Researcher: The target is the multimeric flavodoxin WrbA from Lewinellaceae.

Target sequence: MLLLQSSARPQGDTFHVAQKLAAELEAEHIDLLDYKIYPFSYEQEYPADDDFLRLIETKVLLHEQIIFASPVYWYSMSGPLKIFFDRLSDLLKSRKELGRQLRGKQMSVLSVGNDEEINASFYEAFRLSAEYLGMDYGPVWHGWLDTTGSARVRTQQIPPAEEL

Starting minibinder: QPPFGIADFDDDDREFMESQFAKFAKRVRAAKTNARHQELGNYFGEHMTNFARNFDPEGQALLAEIFARKDALVAELAQ

Predicted complex (target, then binder):
């Protein structure tokens, strides 16, 4: 299982919360900030130092469960993670053979906020993306740092799709 | 929405769409009200239409068949 962390800075709150979950799950923990990923282009052509396909082929595709860990910024995923998700579009067309390999894998999410409260709308983009890619959605977690600075993580309840 | 639908319809995409219908069928049969049957059917239809929006005529024919099967199943459960 892979935990792919995204944040605006290294070793902030997202890192500490993600580290706790990754340790509990014995997940490989990587940081999206260590990869250079250019924004989506309709031409699907990128500078030679672009890391998106390397990240997909050498990390993402080697696991059956992918946990996206993101802070909640403006009700949504971090900017770096949004750029990564936009680039998944390349796996629908020019690299469709890689996109097929996501089918049947699990997409999980760790949201990181200021406290135990989270607006459920944060998860909708992940759920819809998982369904589009043919990934099984869930489980999901919410995490924060408590008043003592200790990382807290809980399973977040998301209604089954049939109960929407 | 993704900026592209799935390109180059093939037998793997056919198998995938059939598996998505099977998951939908299991989910909708477990639902307890006609309102939920309709909601799940509408959601599934929107999802498959978006997925298949760039398919060639063969893929669009499969989409139409899957829609007919969706509508038939939802109608069956309304009885």
């Amino acid at each position: 299982m892979l935990l792919l962390q995204s944040s605006a800075r290294p070793q902030g709150d997202t890192f500490h919360v993600a580290q706790k979950l990754a340790a509990e799950l014995e997940a490989e923990h990587i940081d999206l900030l260590d990869y250079k990923i250019y924004p989506f282009s309709y031409e699907q052509e990128y500078p030679a130092d672009d890391d998106f396909l390397r990240l997909i082929e050498t990390k993402v595709l080697l696991h059956e469960q992918i946990i996206f860990a993101s802070p909640v910024y403006w009700y949504s995923m971090s900017g770096p993670l949004k750029i990564f998700f936009d680039r998944l579009s390349d796996l629908l067309k020019s690299r469709k053979e890689l996109g097929r390999q996501l089918r049947g894998k699990q997409m999980s999410v760790l949201s990181v906020g200021n406290d135990e409260e989270i607006n459920a709308s944060f998860y909708e983009a992940f759920r819809l993306s998982a369904e589009y890619l043919g990934m099984d959605y869930g489980p999901v977690w919410h995490g924060w740092l408590d008043t003592t600075g200790s990382a807290r993580v809980r399973t977040q309840q998301i209604p089954p799709a049939e109960e929407l | 929405q993704p900026p592209f639908g799935i390109a180059d319809f093939d037998d793997d995409d056919r198998e995938f769409m059939e598996s998505q219908f099977a998951k939908f069928a299991k989910r909708v049969r477990a639902a307890k009200t006609n309102a939920r049957h309709q909601e799940l059917g509408n959601y599934f239809g929107e999802h498959m239409t978006n997925f298949a929006r760039n398919f060639d005529p063969e893929g669009q024919a499969l989409l139409a068949e899957i829609f007919a099967r969706k509508d038939a199943l939802v109608a069956e459960l309304a009885q």

Modeller: All structures and binding effects discussed here are predicted by a model, and none is an experimental result.

Researcher: The first step changes binder Asp13 to Asn. In the first helix, this aspartate forms salt bridges with target Lys96 and Arg103. What happens without its charge?

Modeller: The variant scores about level with the starting design, which remains the baseline. The asparagine cannot be placed reliably, so its contacts offer no explanation.

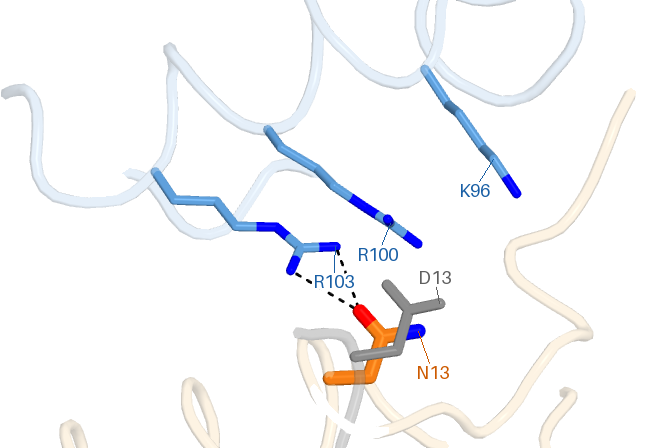
Binder Asp13 to Asn beside target Lys96, Arg100 and Arg103, with the old side chain gray, the new one orange and target residues blue. Each close-up shows one of several predicted models, with close polar atoms joined by dashes; a bond that most other predictions lack is treated as absent in the text.

Researcher: What about binder Phe9 to Tyr, at a loop position with no consistent target contact?

Modeller: The calculation shows no real preference, so Phe9 stays. The tyrosine's position is too uncertain to say what its hydroxyl does.

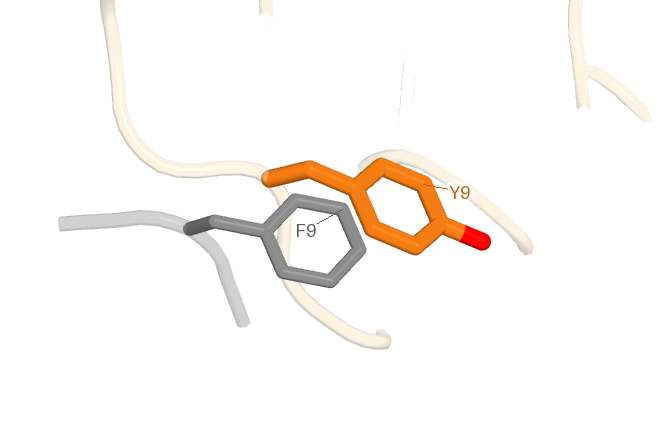
Binder Phe9 to Tyr, with no target residue near enough to be drawn.

Researcher: Binder Asn54, in a loop after the second helix, also lacks a lasting contact with the target. How does Asn54 to Asp fare?

Modeller: It scores far above the baseline and is carried forward. Asp54 lies against target Tyr132 and hydrogen bonds to it, while binder Arg27 loses its salt bridge with target Glu162. A carboxylate is a stronger hydrogen bond acceptor than an amide, which may explain why it suits this tyrosine.

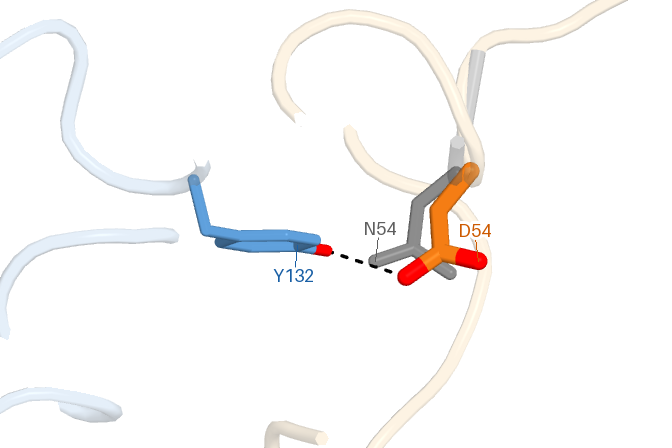
Binder Asn54 to Asp near target Tyr132, with the old binder superimposed on the new pose.

Researcher: In the second helix, binder Phe51 rests against target Arg103, Leu133 and Gly134. What comes of Phe51 to Trp?

Modeller: The calculation strongly disfavors it, and Phe51 is retained. Tryptophan only grazes target Arg103 and Tyr132. Binder Arg36 and Glu39 also lose touch with target Pro160, although binder Phe4 and Tyr43 gain contacts. The larger ring probably cannot settle where the phenyl ring fits.

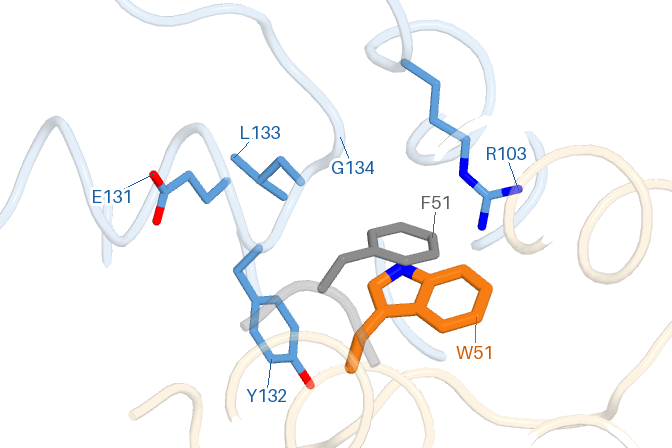
Binder Phe51 to Trp among target Arg103, Glu131, Tyr132, Leu133 and Gly134.

Researcher: Binder Phe16 meets target Arg103 and Gly134 from the first helix. How does Phe16 to Leu compare?

Modeller: It comes out roughly even, leaving the baseline unchanged. Leucine reaches the same residues, but the pose shifts: binder Phe4 and Ile6 gain contacts, while the second helix loses some with target Pro160 and Ala161. An aromatic ring seems dispensable here.

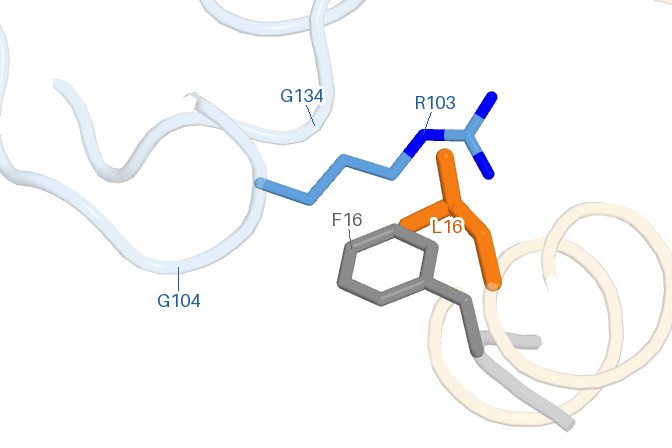
Binder Phe16 to Leu beside target Arg103, Gly104 and Gly134.

Researcher: Further along that first helix, binder Arg27 touches target Ala161 and Leu164 and hydrogen bonds to the Ala161 backbone. What does Arg27 to Met do?

Modeller: It makes little difference to the calculation, and Arg27 stays. Methionine just brushes target Ala161, and binder Glu39 comes away from target Pro160. This suggests that the arginine's contacts contribute little.

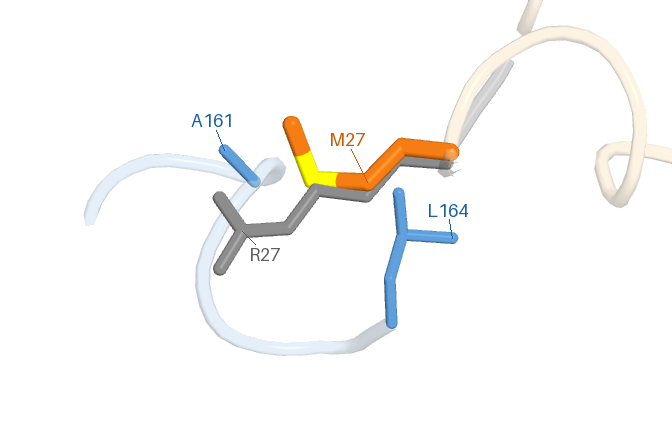
Binder Arg27 to Met near target Ala161 and Leu164.

Researcher: In the binder's N-terminal loop, Pro2 sits against target Leu92 and Tyr132. What about Pro2 to Leu?

Modeller: The two score about alike, so the baseline keeps proline. Leucine contacts only target Tyr132, while binder Phe4 picks up target Gln44. Either nonpolar side chain appears adequate.

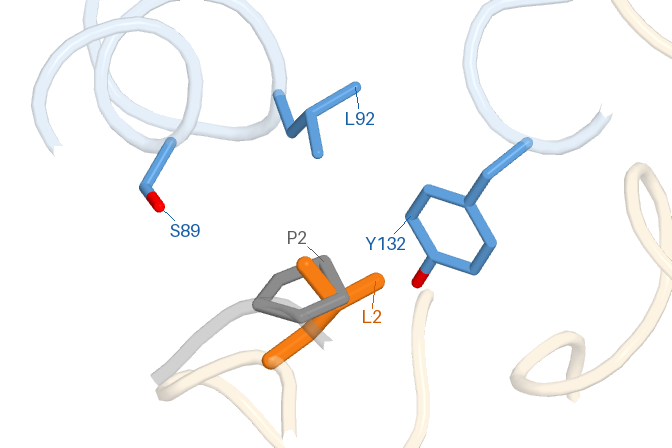
Binder Pro2 to Leu beside target Ser89, Leu92 and Tyr132.

Researcher: The next step is binder Asp54 to Ala. The aspartate both touches target Tyr132 and hydrogen bonds to it. What is the result?

Modeller: Alanine scores far below the baseline, and Asp54 stays. Contact with target Tyr132 survives, but a methyl group cannot form the hydrogen bond. Binder Phe51 also loses target Leu133, and binder Arg53 loses target Tyr132, so the aspartate may help seat the surrounding patch.

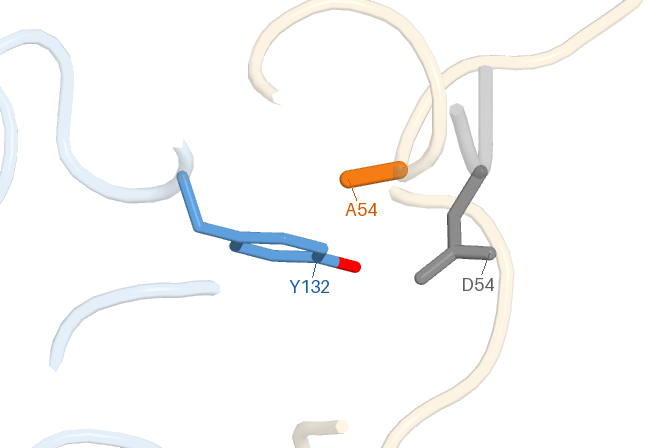
Binder Asp54 to Ala next to target Tyr132.

Researcher: In the current baseline, binder Ala7 in the N-terminal loop has no persistent target contact. How does Ala7 to Leu turn out?

Modeller: This replacement is favored by the calculation and joins the baseline. Leu7 leans on target Lys93. The longer side chain probably spans a gap to the lysine's methylene groups, which offer nonpolar surface despite the charged tip.

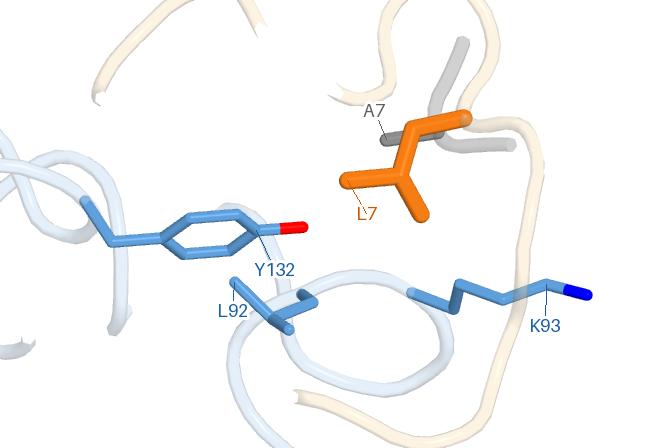
Binder Ala7 to Leu near target Leu92, Lys93 and Tyr132.

Researcher: Early in the first helix, binder Asp12 lies against target Arg100 and forms a salt bridge with it. What follows from Asp12 to Glu?

Modeller: The result is essentially a tie, and Asp12 remains. Glutamate keeps both the packing and the salt bridge, so the site seems to accommodate the extra methylene.

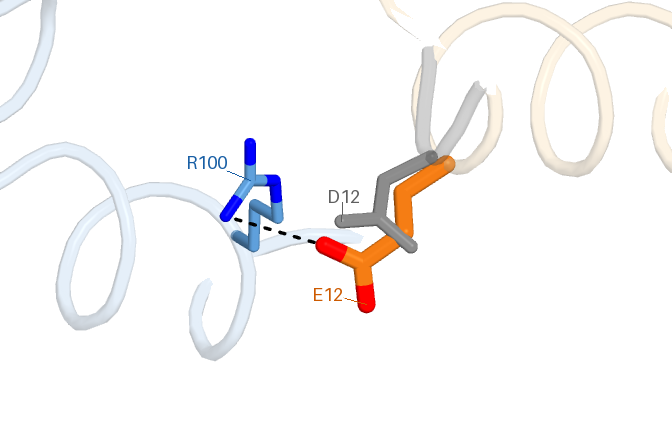
Binder Asp12 to Glu beside target Arg100.

Researcher: And binder Asp54 to Ser, where the aspartate has its packing and hydrogen bond with target Tyr132?

Modeller: That scores below the baseline and is set aside. Serine hydrogen bonds to the tyrosine but no longer packs against it. Binder Leu7 also loses target Lys93, and binder Arg36 loses target Leu164. Of the residues tried at position 54, only aspartate combines the bond with packing, and that combination, perhaps helped by its charge, is the likely advantage.

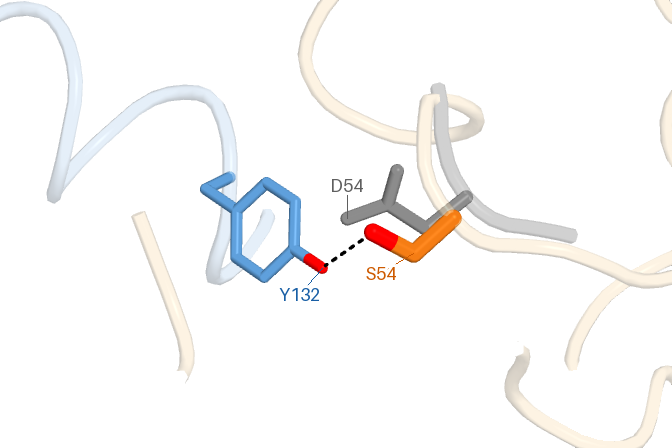
Binder Asp54 to Ser next to target Tyr132.

Researcher: Binder Asp10, in the loop before the first helix, forms salt bridges with target Lys96 and Arg100. How does Asp10 to Asn do?

Modeller: It is disfavored by the calculation, so Asp10 is kept. Asparagine loses both bridges and makes only a glancing contact with target Lys96. Since the two side chains are similar in size, the missing charge is the probable cause.

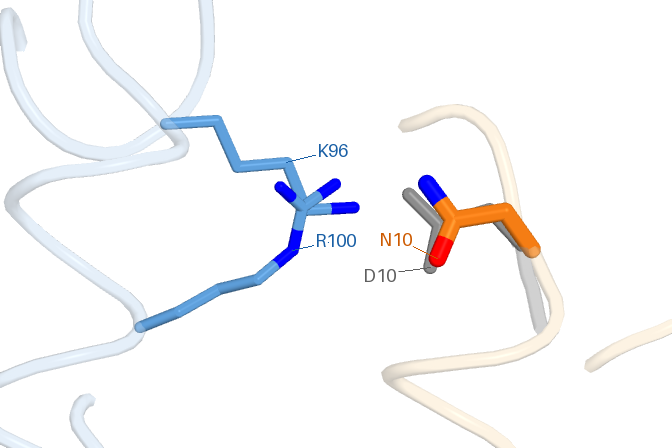
Binder Asp10 to Asn near target Lys96 and Arg100.

Researcher: What about binder Asp12 to Arg, replacing the aspartate paired with target Arg100?

Modeller: The variant scores below the baseline, which keeps Asp12. Arginine still touches target Arg100, but puts like charges together where there was a salt bridge. Binder Pro3 and Phe4 lose target Ser89 and Leu92 respectively, although binder Arg27 regains its bridge to target Glu162. With glutamate tolerated here, charge appears to matter more than length.

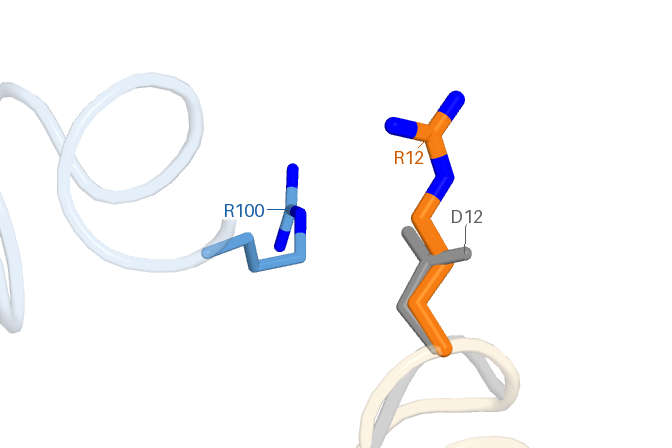
Binder Asp12 to Arg beside target Arg100.

Researcher: Binder Phe4, in the N-terminal loop, nestles among target Phe40, Ser89, Leu92 and Lys93. What does Phe4 to Tyr give?

Modeller: It scores about the same as the baseline and is not carried forward. Tyrosine keeps those contacts and adds hydrogen bonds to target Gln44 and the backbone of target Ser89. These may only repay the cost of taking its hydroxyl out of water.

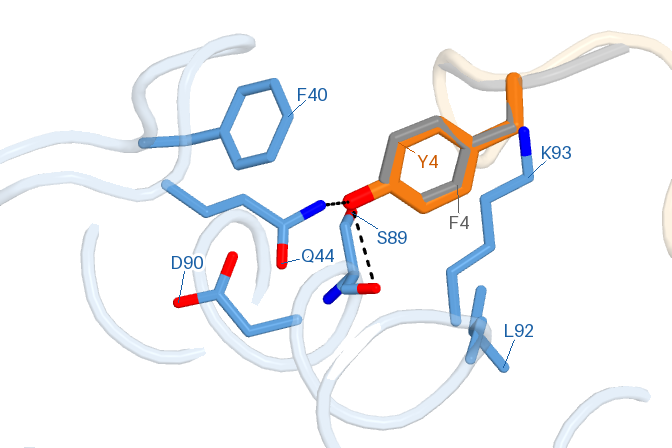
Binder Phe4 to Tyr among target Phe40, Gln44, Ser89, Asp90, Leu92 and Lys93.

Researcher: In the second helix, binder Tyr43 rests on target Pro160 and Ala161. How does Tyr43 to Met compare?

Modeller: Neither is clearly favored, and Tyr43 stays. Methionine finds no stable target contact, and binder Arg36 parts from target Leu164. As with the replacement of binder Arg27, contacts with the target's C-terminal tail seem to count for little.

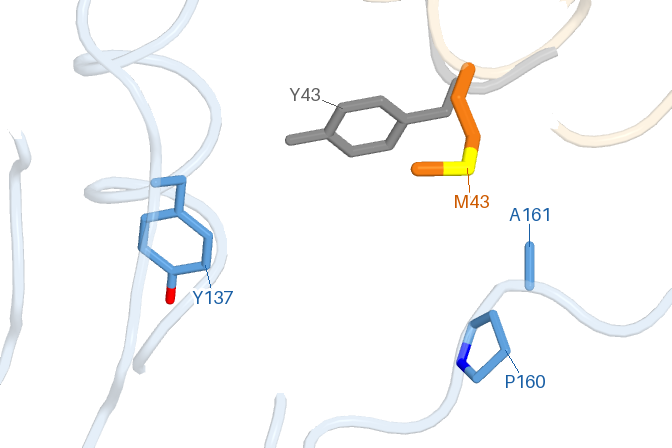
Binder Tyr43 to Met near target Tyr137, Pro160 and Ala161.

Researcher: A turn further along that helix, binder His47 touches target Glu131. What happens with His47 to Arg?

Modeller: It scores above the baseline and is adopted. Arg47 keeps the contact with target Glu131 and adds a salt bridge to target Asp136. Its longer reach and dependable positive charge probably suit this acidic patch better than histidine does.

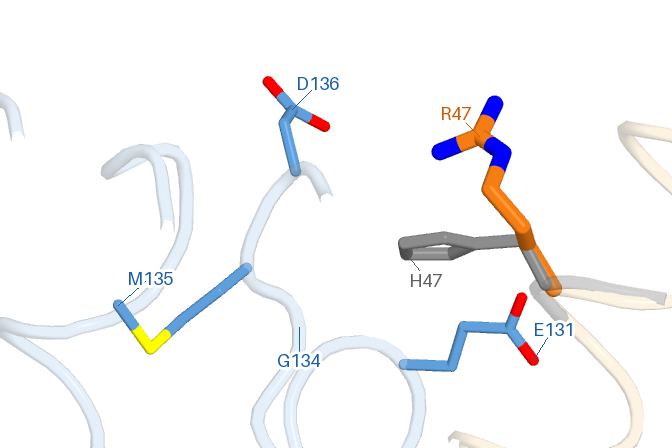
Binder His47 to Arg beside target Glu131, Gly134, Met135 and Asp136.

Researcher: Which design is best overall?

Modeller: The one combining Asn54 to Asp, Ala7 to Leu and His47 to Arg. It scores far above the starting design, and its interface is predicted with confidence.

Final sequence: QPPFGILDFDDDDREFMESQFAKFAKRVRAAKTNARHQELGNYFGERMTNFARDFDPEGQALLAEIFARKDALVAELAQ

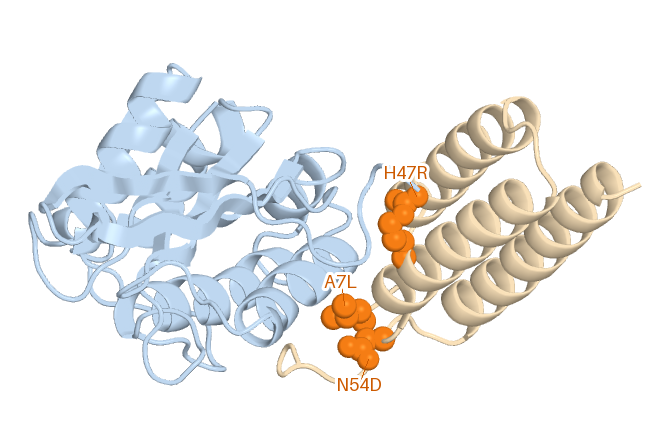
The whole final complex, with the target pale blue, the binder pale orange and the replaced binder side chains Leu7, Arg47 and Asp54 as orange spheres.

Researcher: What does this target want from a binder?

Modeller: The predictions are most selective around target Tyr132 to Gly134. They favor aspartate at binder position 54, both packing and hydrogen bonding with the tyrosine, and phenylalanine at position 51, fitted against target Arg103, Leu133 and Gly134.

They also favor complementary charges: acidic side chains at binder positions 10 and 12, facing the patch formed by target Lys96 and Arg100, and arginine at binder position 47, reaching target Asp136. In the binder's N-terminal loop, leucine is preferred to alanine at position 7, against target Lys93. Binder Pro2, Pro3 and Phe4 cover the surface around target Phe40, Ser89 and Leu92, with leucine tolerated at position 2 and tyrosine at position 4.

The binder choices to avoid, by these predictions, are tryptophan at 51, asparagine, alanine or serine at 54, a neutral amide at 10 and arginine at 12. The replacements tried at 9, 13, 16, 27 and 43 leave predicted binding about where it was.